Designing a minibinder against a Chromatiaceae ferritin

Near the end of the target chain, a phenylalanine projected from a helix and offered a binder its broad, oily ring. The target was ferritin from Chromatiaceae, or possibly one domain of it, and the starting design was a helical minibinder of 93 residues. Every structure and binding effect described here was predicted by computer, and none was measured.

Target sequence: MATLADALQDAVEFERLSVRIYMDLATKVDSQVRPLLLRLVADSKADGEFLSDFAKSAELGKVPSPNLKFCLSDEASRQSVDPASLGDEPIEDDVLDYVEVREKLACNYYKYMLGQTRARPLQKLIVRLIETKSRHQEEVLSCSAALFLIF

Starting binder sequence: EMSDEELREEFKEMLKEYIEEYKEYAKENGDDDDDDDEFGEELLELVDRLPSGGLSIVFKLFKKLADNVSDDDIKELLKKLKKFMKRIVNFYE

That ring was the target's Phe148, which formed a hydrophobic patch with Ala145, Leu149 and Phe151. The starting binder surrounded the ring with Leu61 and Leu65 from its third helix and Leu77, Lys80, Leu81 and Phe84 from its fourth. The fourth helix also presented Lys80, Lys83 and Arg87 to an acidic patch around the target's Asp93 and Asp97. Each round mutated the best design so far, called the parent.

Round 1 tried Phe91Met, and predicted binding was reduced. Near the end of the binder's fourth helix, the phenylalanine had rested against the target's Gln137, Glu138 and Leu141, and the methionine reached the same residues. A flexible chain had replaced a rigid ring, but the contacts did not explain the loss. The starting design remained the parent.

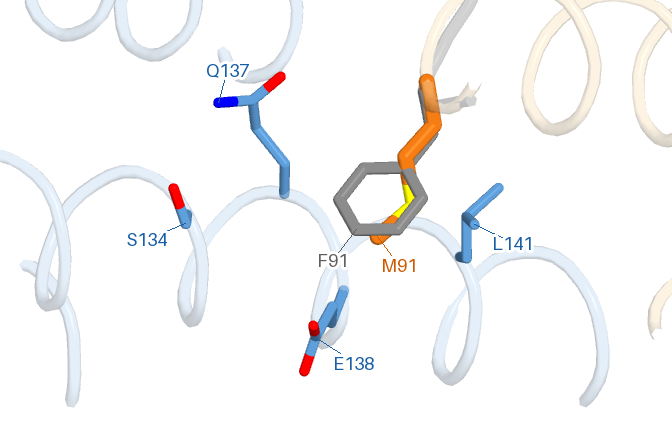
Phe91Met beside target Ser134, Gln137, Glu138 and Leu141, with the old side chain in gray, the new one in orange and the target's residues in blue. In every panel, a dashed line is a polar contact in that particular model; the text follows the consensus of the predictions, so the two can differ.

In round 2, Phe84Leu was predicted to be advantageous. The leucine, also on the fourth helix, kept the phenylalanine's contacts with the target's Ser144, Ala145 and Phe148, while the binder's Leu65 gained a contact with target Leu149. A smaller hydrophobic side chain may have let the neighbouring helix settle closer to the patch. This design became the parent.

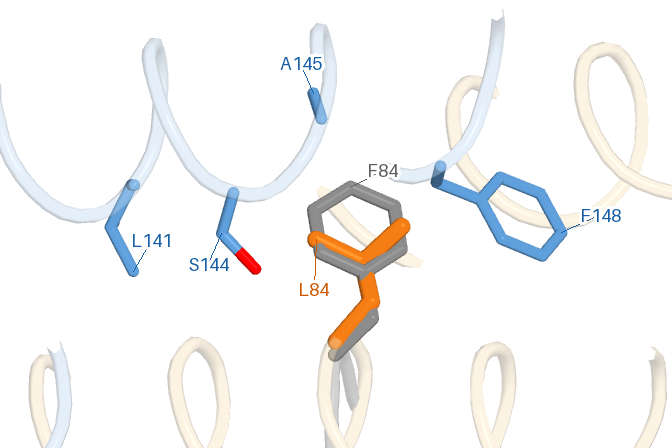
Phe84Leu with target Leu141, Ser144, Ala145 and Phe148.

Round 3 introduced Lys83His, and the modelled interaction got weaker. The lysine had formed a salt bridge with the target's Asp97, whereas the histidine, shorter and mostly uncharged at neutral pH, only leaned against Asp93. The binder's Arg87 also lost contact with target Glu100. Either loss could have mattered in this parent, and the mutation was dropped.

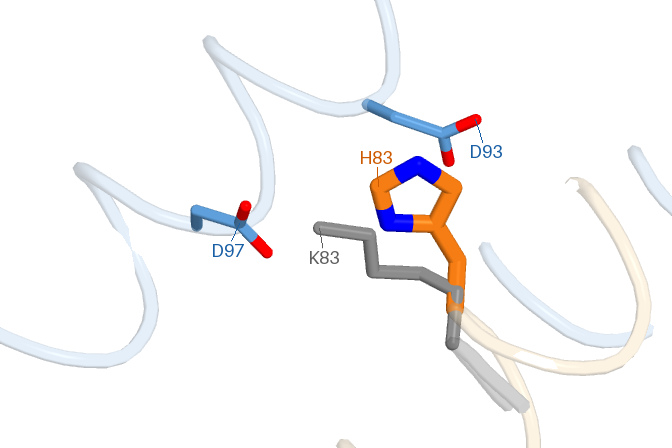
Lys83His near target Asp93 and Asp97.

With Glu76Asp in round 4, predicted binding was essentially unchanged. This position, early in the fourth helix, lay against the target's terminal Phe151 both before and after. The shorter acid kept the same charge and apparently had enough reach, but it offered no gain, so the parent kept Glu76.

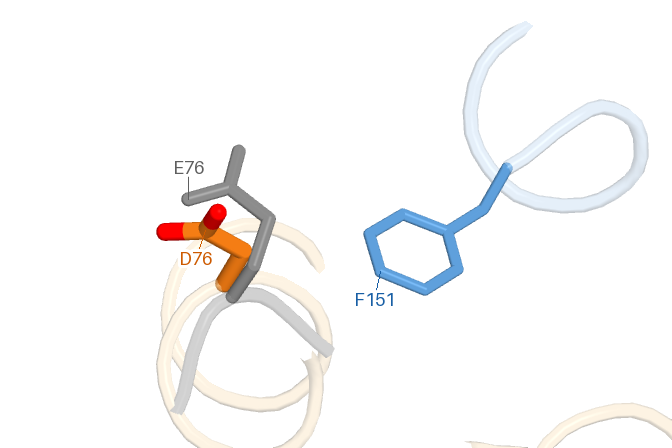
Glu76Asp next to target Phe151.

Round 5 tested Lys64Leu, which was predicted to be tolerated. From the third helix, the lysine had only grazed the target's Leu149, and the leucine made no lasting contact with the target. An extra hydrophobic side chain presumably counted for little when it did not engage the patch. The parent stayed as it was.

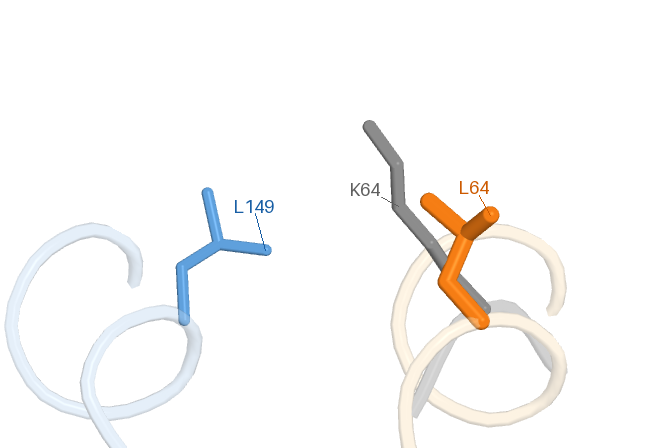
Lys64Leu and target Leu149.

Leu61Ile, in round 6, left predicted binding about the same. Both isomers sat against the target's Phe148 and Leu149. Moving the branch of the side chain closer to the backbone preserved its size and oily character, which seemed to be enough here. The mutation was not carried forward.

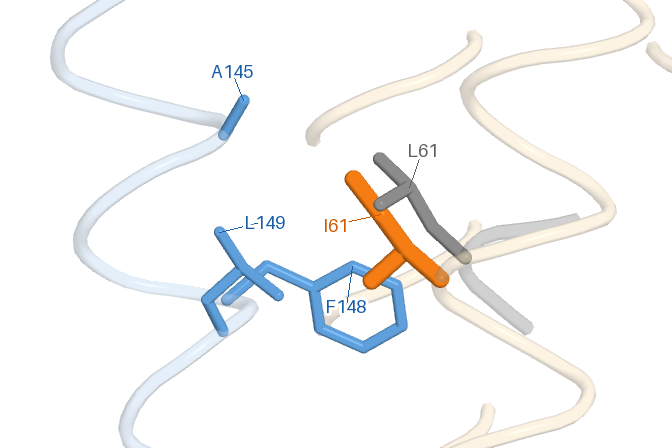
Leu61Ile with target Ala145, Phe148 and Leu149.

Round 7 combined Leu61Ile + Phe91Thr, and the modelled interaction held steady. Ile61 again met the target's Phe148 and Leu149. The small threonine kept contact with target Leu141 but gave up Gln137 and Glu138, while the binder's Tyr92 came into contact with Leu141 and may have compensated. A ring at position 91 thus appeared dispensable, at least in this combination. Neither mutation was kept.

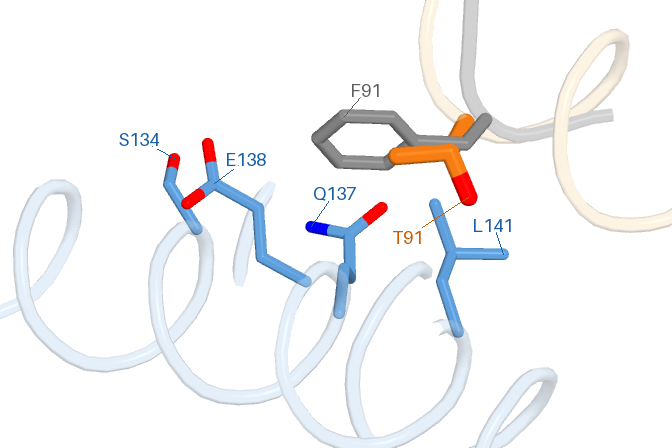
Phe91Thr alongside target Ser134, Gln137, Glu138 and Leu141.

Round 8 brought Leu65Val, and the design was predicted to bind more tightly. On the third helix, the leucine had touched the target's Phe148 and Leu149. The valine kept both and added Phe151, and the binder's Leu61 now reached target Ala145. Since a shorter side chain had widened the contact, the likely explanation was a closer fit between the two surfaces. Val65 joined Leu84 in the parent.

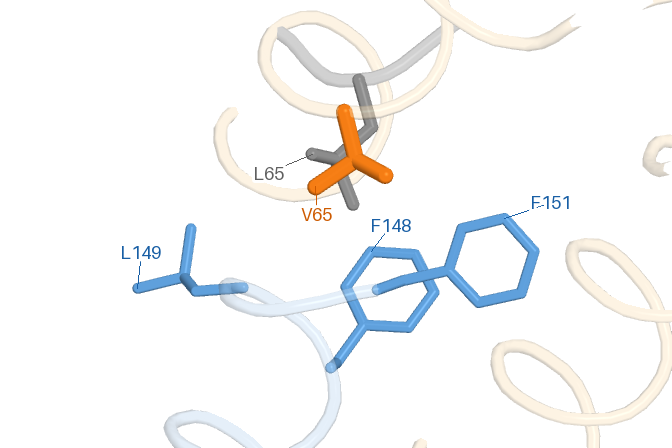
Leu65Val with target Phe148, Leu149 and Phe151.

In round 9, Arg87Phe was predicted to be severely damaging. The arginine had formed salt bridges with the target's Asp93 and Asp97, along with hydrogen bonds to Ser144 and the backbone of Asp93. The phenylalanine still found company in target Leu96, Asp97, Glu100, Val140 and Ser144, but made none of those polar bonds. Elsewhere, binder Lys83 pressed against target Asp97, and binder Leu61 lost target Ala145. Covering acidic groups with a ring that could neither balance their charge nor replace their water probably accounted for much of the loss. Arg87 stayed.

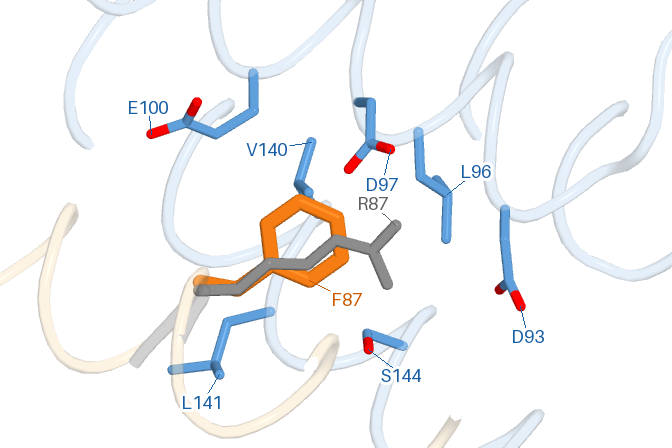
Arg87Phe among target Asp93, Leu96, Asp97, Glu100, Val140, Leu141 and Ser144.

Round 10 tried Phe91Tyr, with no real change in predicted binding. The tyrosine kept the ring's contacts with the target's Gln137, Glu138 and Leu141 and added a hydrogen bond to Glu138. At the edge of an interface, such a bond often just replaces one made with water, which may be why it brought no benefit. The parent retained Phe91.

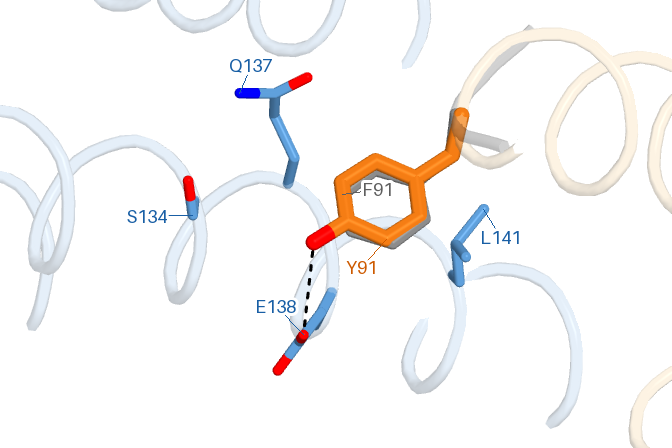
Phe91Tyr near target Ser134, Gln137, Glu138 and Leu141.

The pair in round 11, Leu81Asn + Ile88Tyr, was predicted to be tolerated. Both positions lay on the fourth helix and kept their target partners, Phe148 for position 81 and Leu141 for position 88. The binder's Lys64 and Val69 also picked up contacts with target Leu149 and Phe151, respectively. A polar asparagine would usually suit an aromatic neighbour less well than leucine, so gains and losses may have cancelled, but neither mutation was tested alone. The pair was set aside.

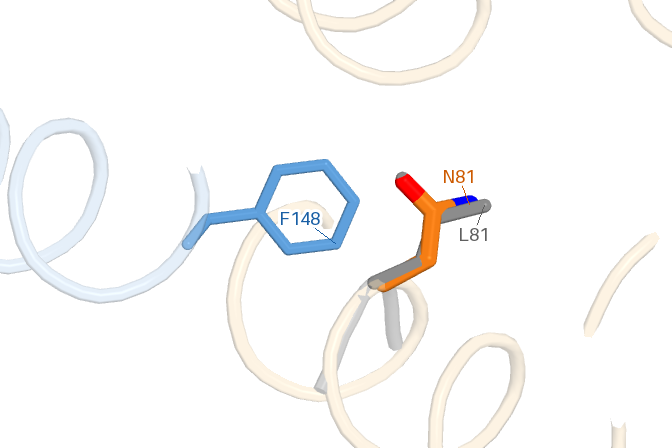
Leu81Asn beside target Phe148.

Round 12 made Lys83Arg, and the modelled interaction was about as strong as before. Like the lysine, the arginine touched the target's Asp93 and formed a salt bridge with Asp97, and it added a bridge to Asp94. The lysine may already have supplied most of what a positive charge could offer here, and it remained in the parent.

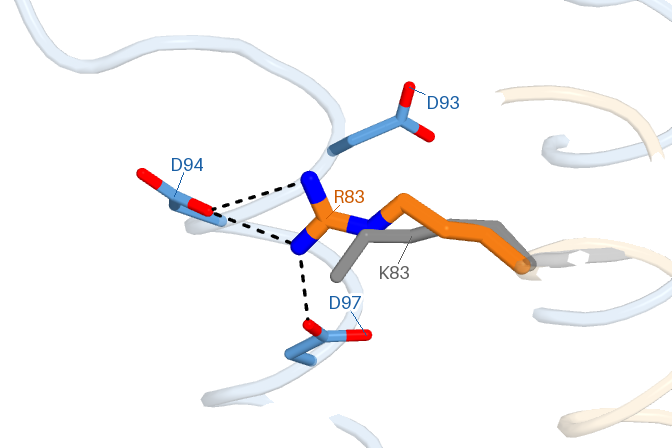
Lys83Arg with target Asp93, Asp94 and Asp97.

In round 13, Leu61Met + Leu77Met improved predicted binding. The methionines inherited the leucines' target partners: Ala145, Phe148 and Leu149 for position 61 on the third helix, and Phe148 and Phe151 for position 77 on the fourth. Methionine is flexible and its sulfur interacts well with aromatic rings, so a snugger fit around Phe148 was plausible, although the unchanged contacts could not confirm it. Neither mutation could be credited separately, and both entered the parent.

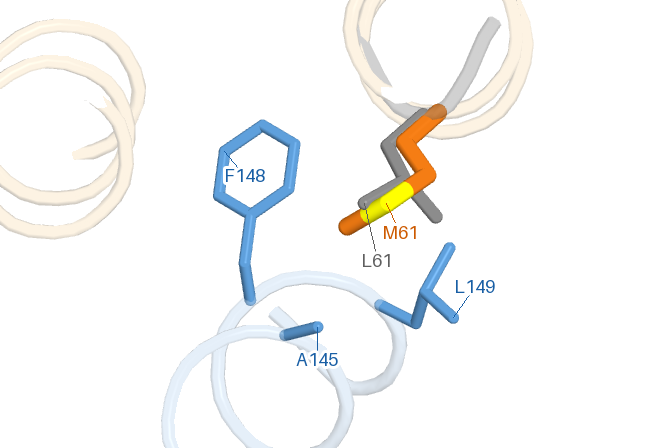
Leu61Met alongside target Ala145, Phe148 and Leu149.

Round 14 paired Asp73Lys + Lys83His, and predicted binding stayed level. At the start of the fourth helix, position 73 touched the target's Phe151 with either charge. His83 again lost the salt bridge to target Asp97 while resting against Asp93. The histidine alone had been predicted to be damaging in round 3, so either Lys73 offset the cost or the newer parent depended less on that bridge. Neither mutation was adopted.

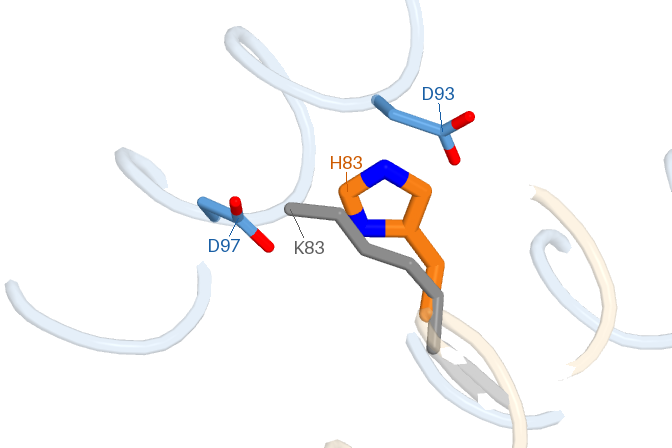
Lys83His beside target Asp93 and Asp97.

Round 15 tested Leu7Ala, which was predicted to be tolerated. This position lay on the binder's first helix, where neither side chain made steady contact with the target, so trimming it presumably left the interface undisturbed. The parent kept Leu7.

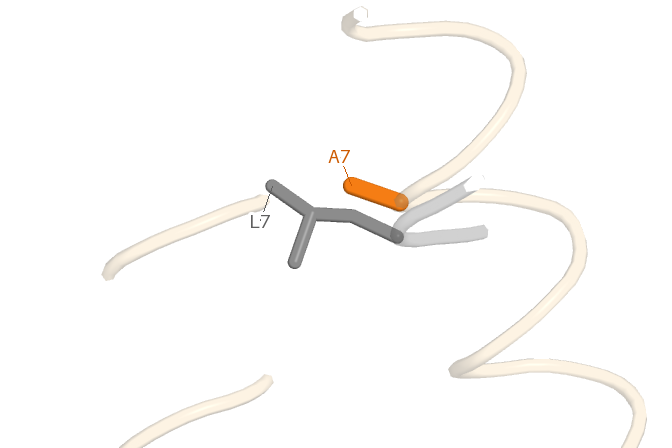
Leu7Ala, with no target residue close enough to be drawn.

The best design overall came from round 13 and carried Leu61Met + Leu65Val + Leu77Met + Phe84Leu. It was predicted to bind far more tightly than the starting design, and its interface was modelled with confidence.

Final binder sequence: EMSDEELREEFKEMLKEYIEEYKEYAKENGDDDDDDDEFGEELLELVDRLPSGGLSIVFKMFKKVADNVSDDDIKEMLKKLKKLMKRIVNFYE

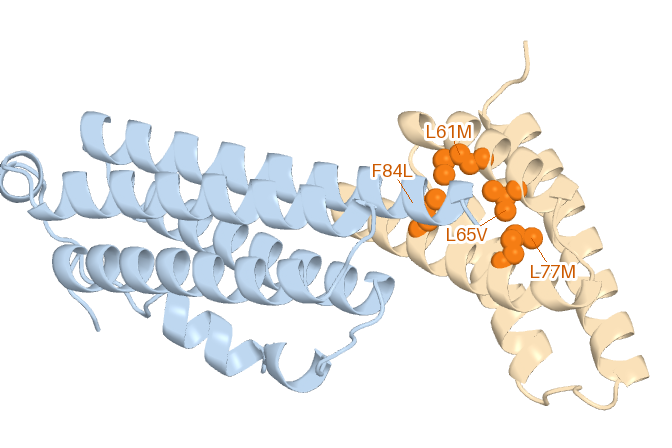
The whole final complex, with the target in pale blue, the binder in pale orange and the side chains that differ from the start as orange spheres.

Taken together, the predictions favored a close-fitting hydrophobic cradle for the target's Phe148 and its neighbours. That meant leucine rather than phenylalanine at binder position 84, valine rather than leucine at 65, and methionines as a pair at 61 and 77. Extra bulk was no advantage in itself, since two of the improvements came from smaller side chains.

Opposite the target's Asp93 and Asp97, the predictions favored positive charge and hydrogen bond donors, above all the binder's Arg87. Lysine or arginine served at position 83, and Lys80, which was never varied, supplied a salt bridge to target Asp93. Near target Leu141, binder position 91 accepted phenylalanine, tyrosine or, alongside Ile61, threonine. The changes to avoid were phenylalanine in place of Arg87, methionine at 91 and histidine on its own at 83, while extra polar bonds from positions 83 and 91 brought no predicted gain.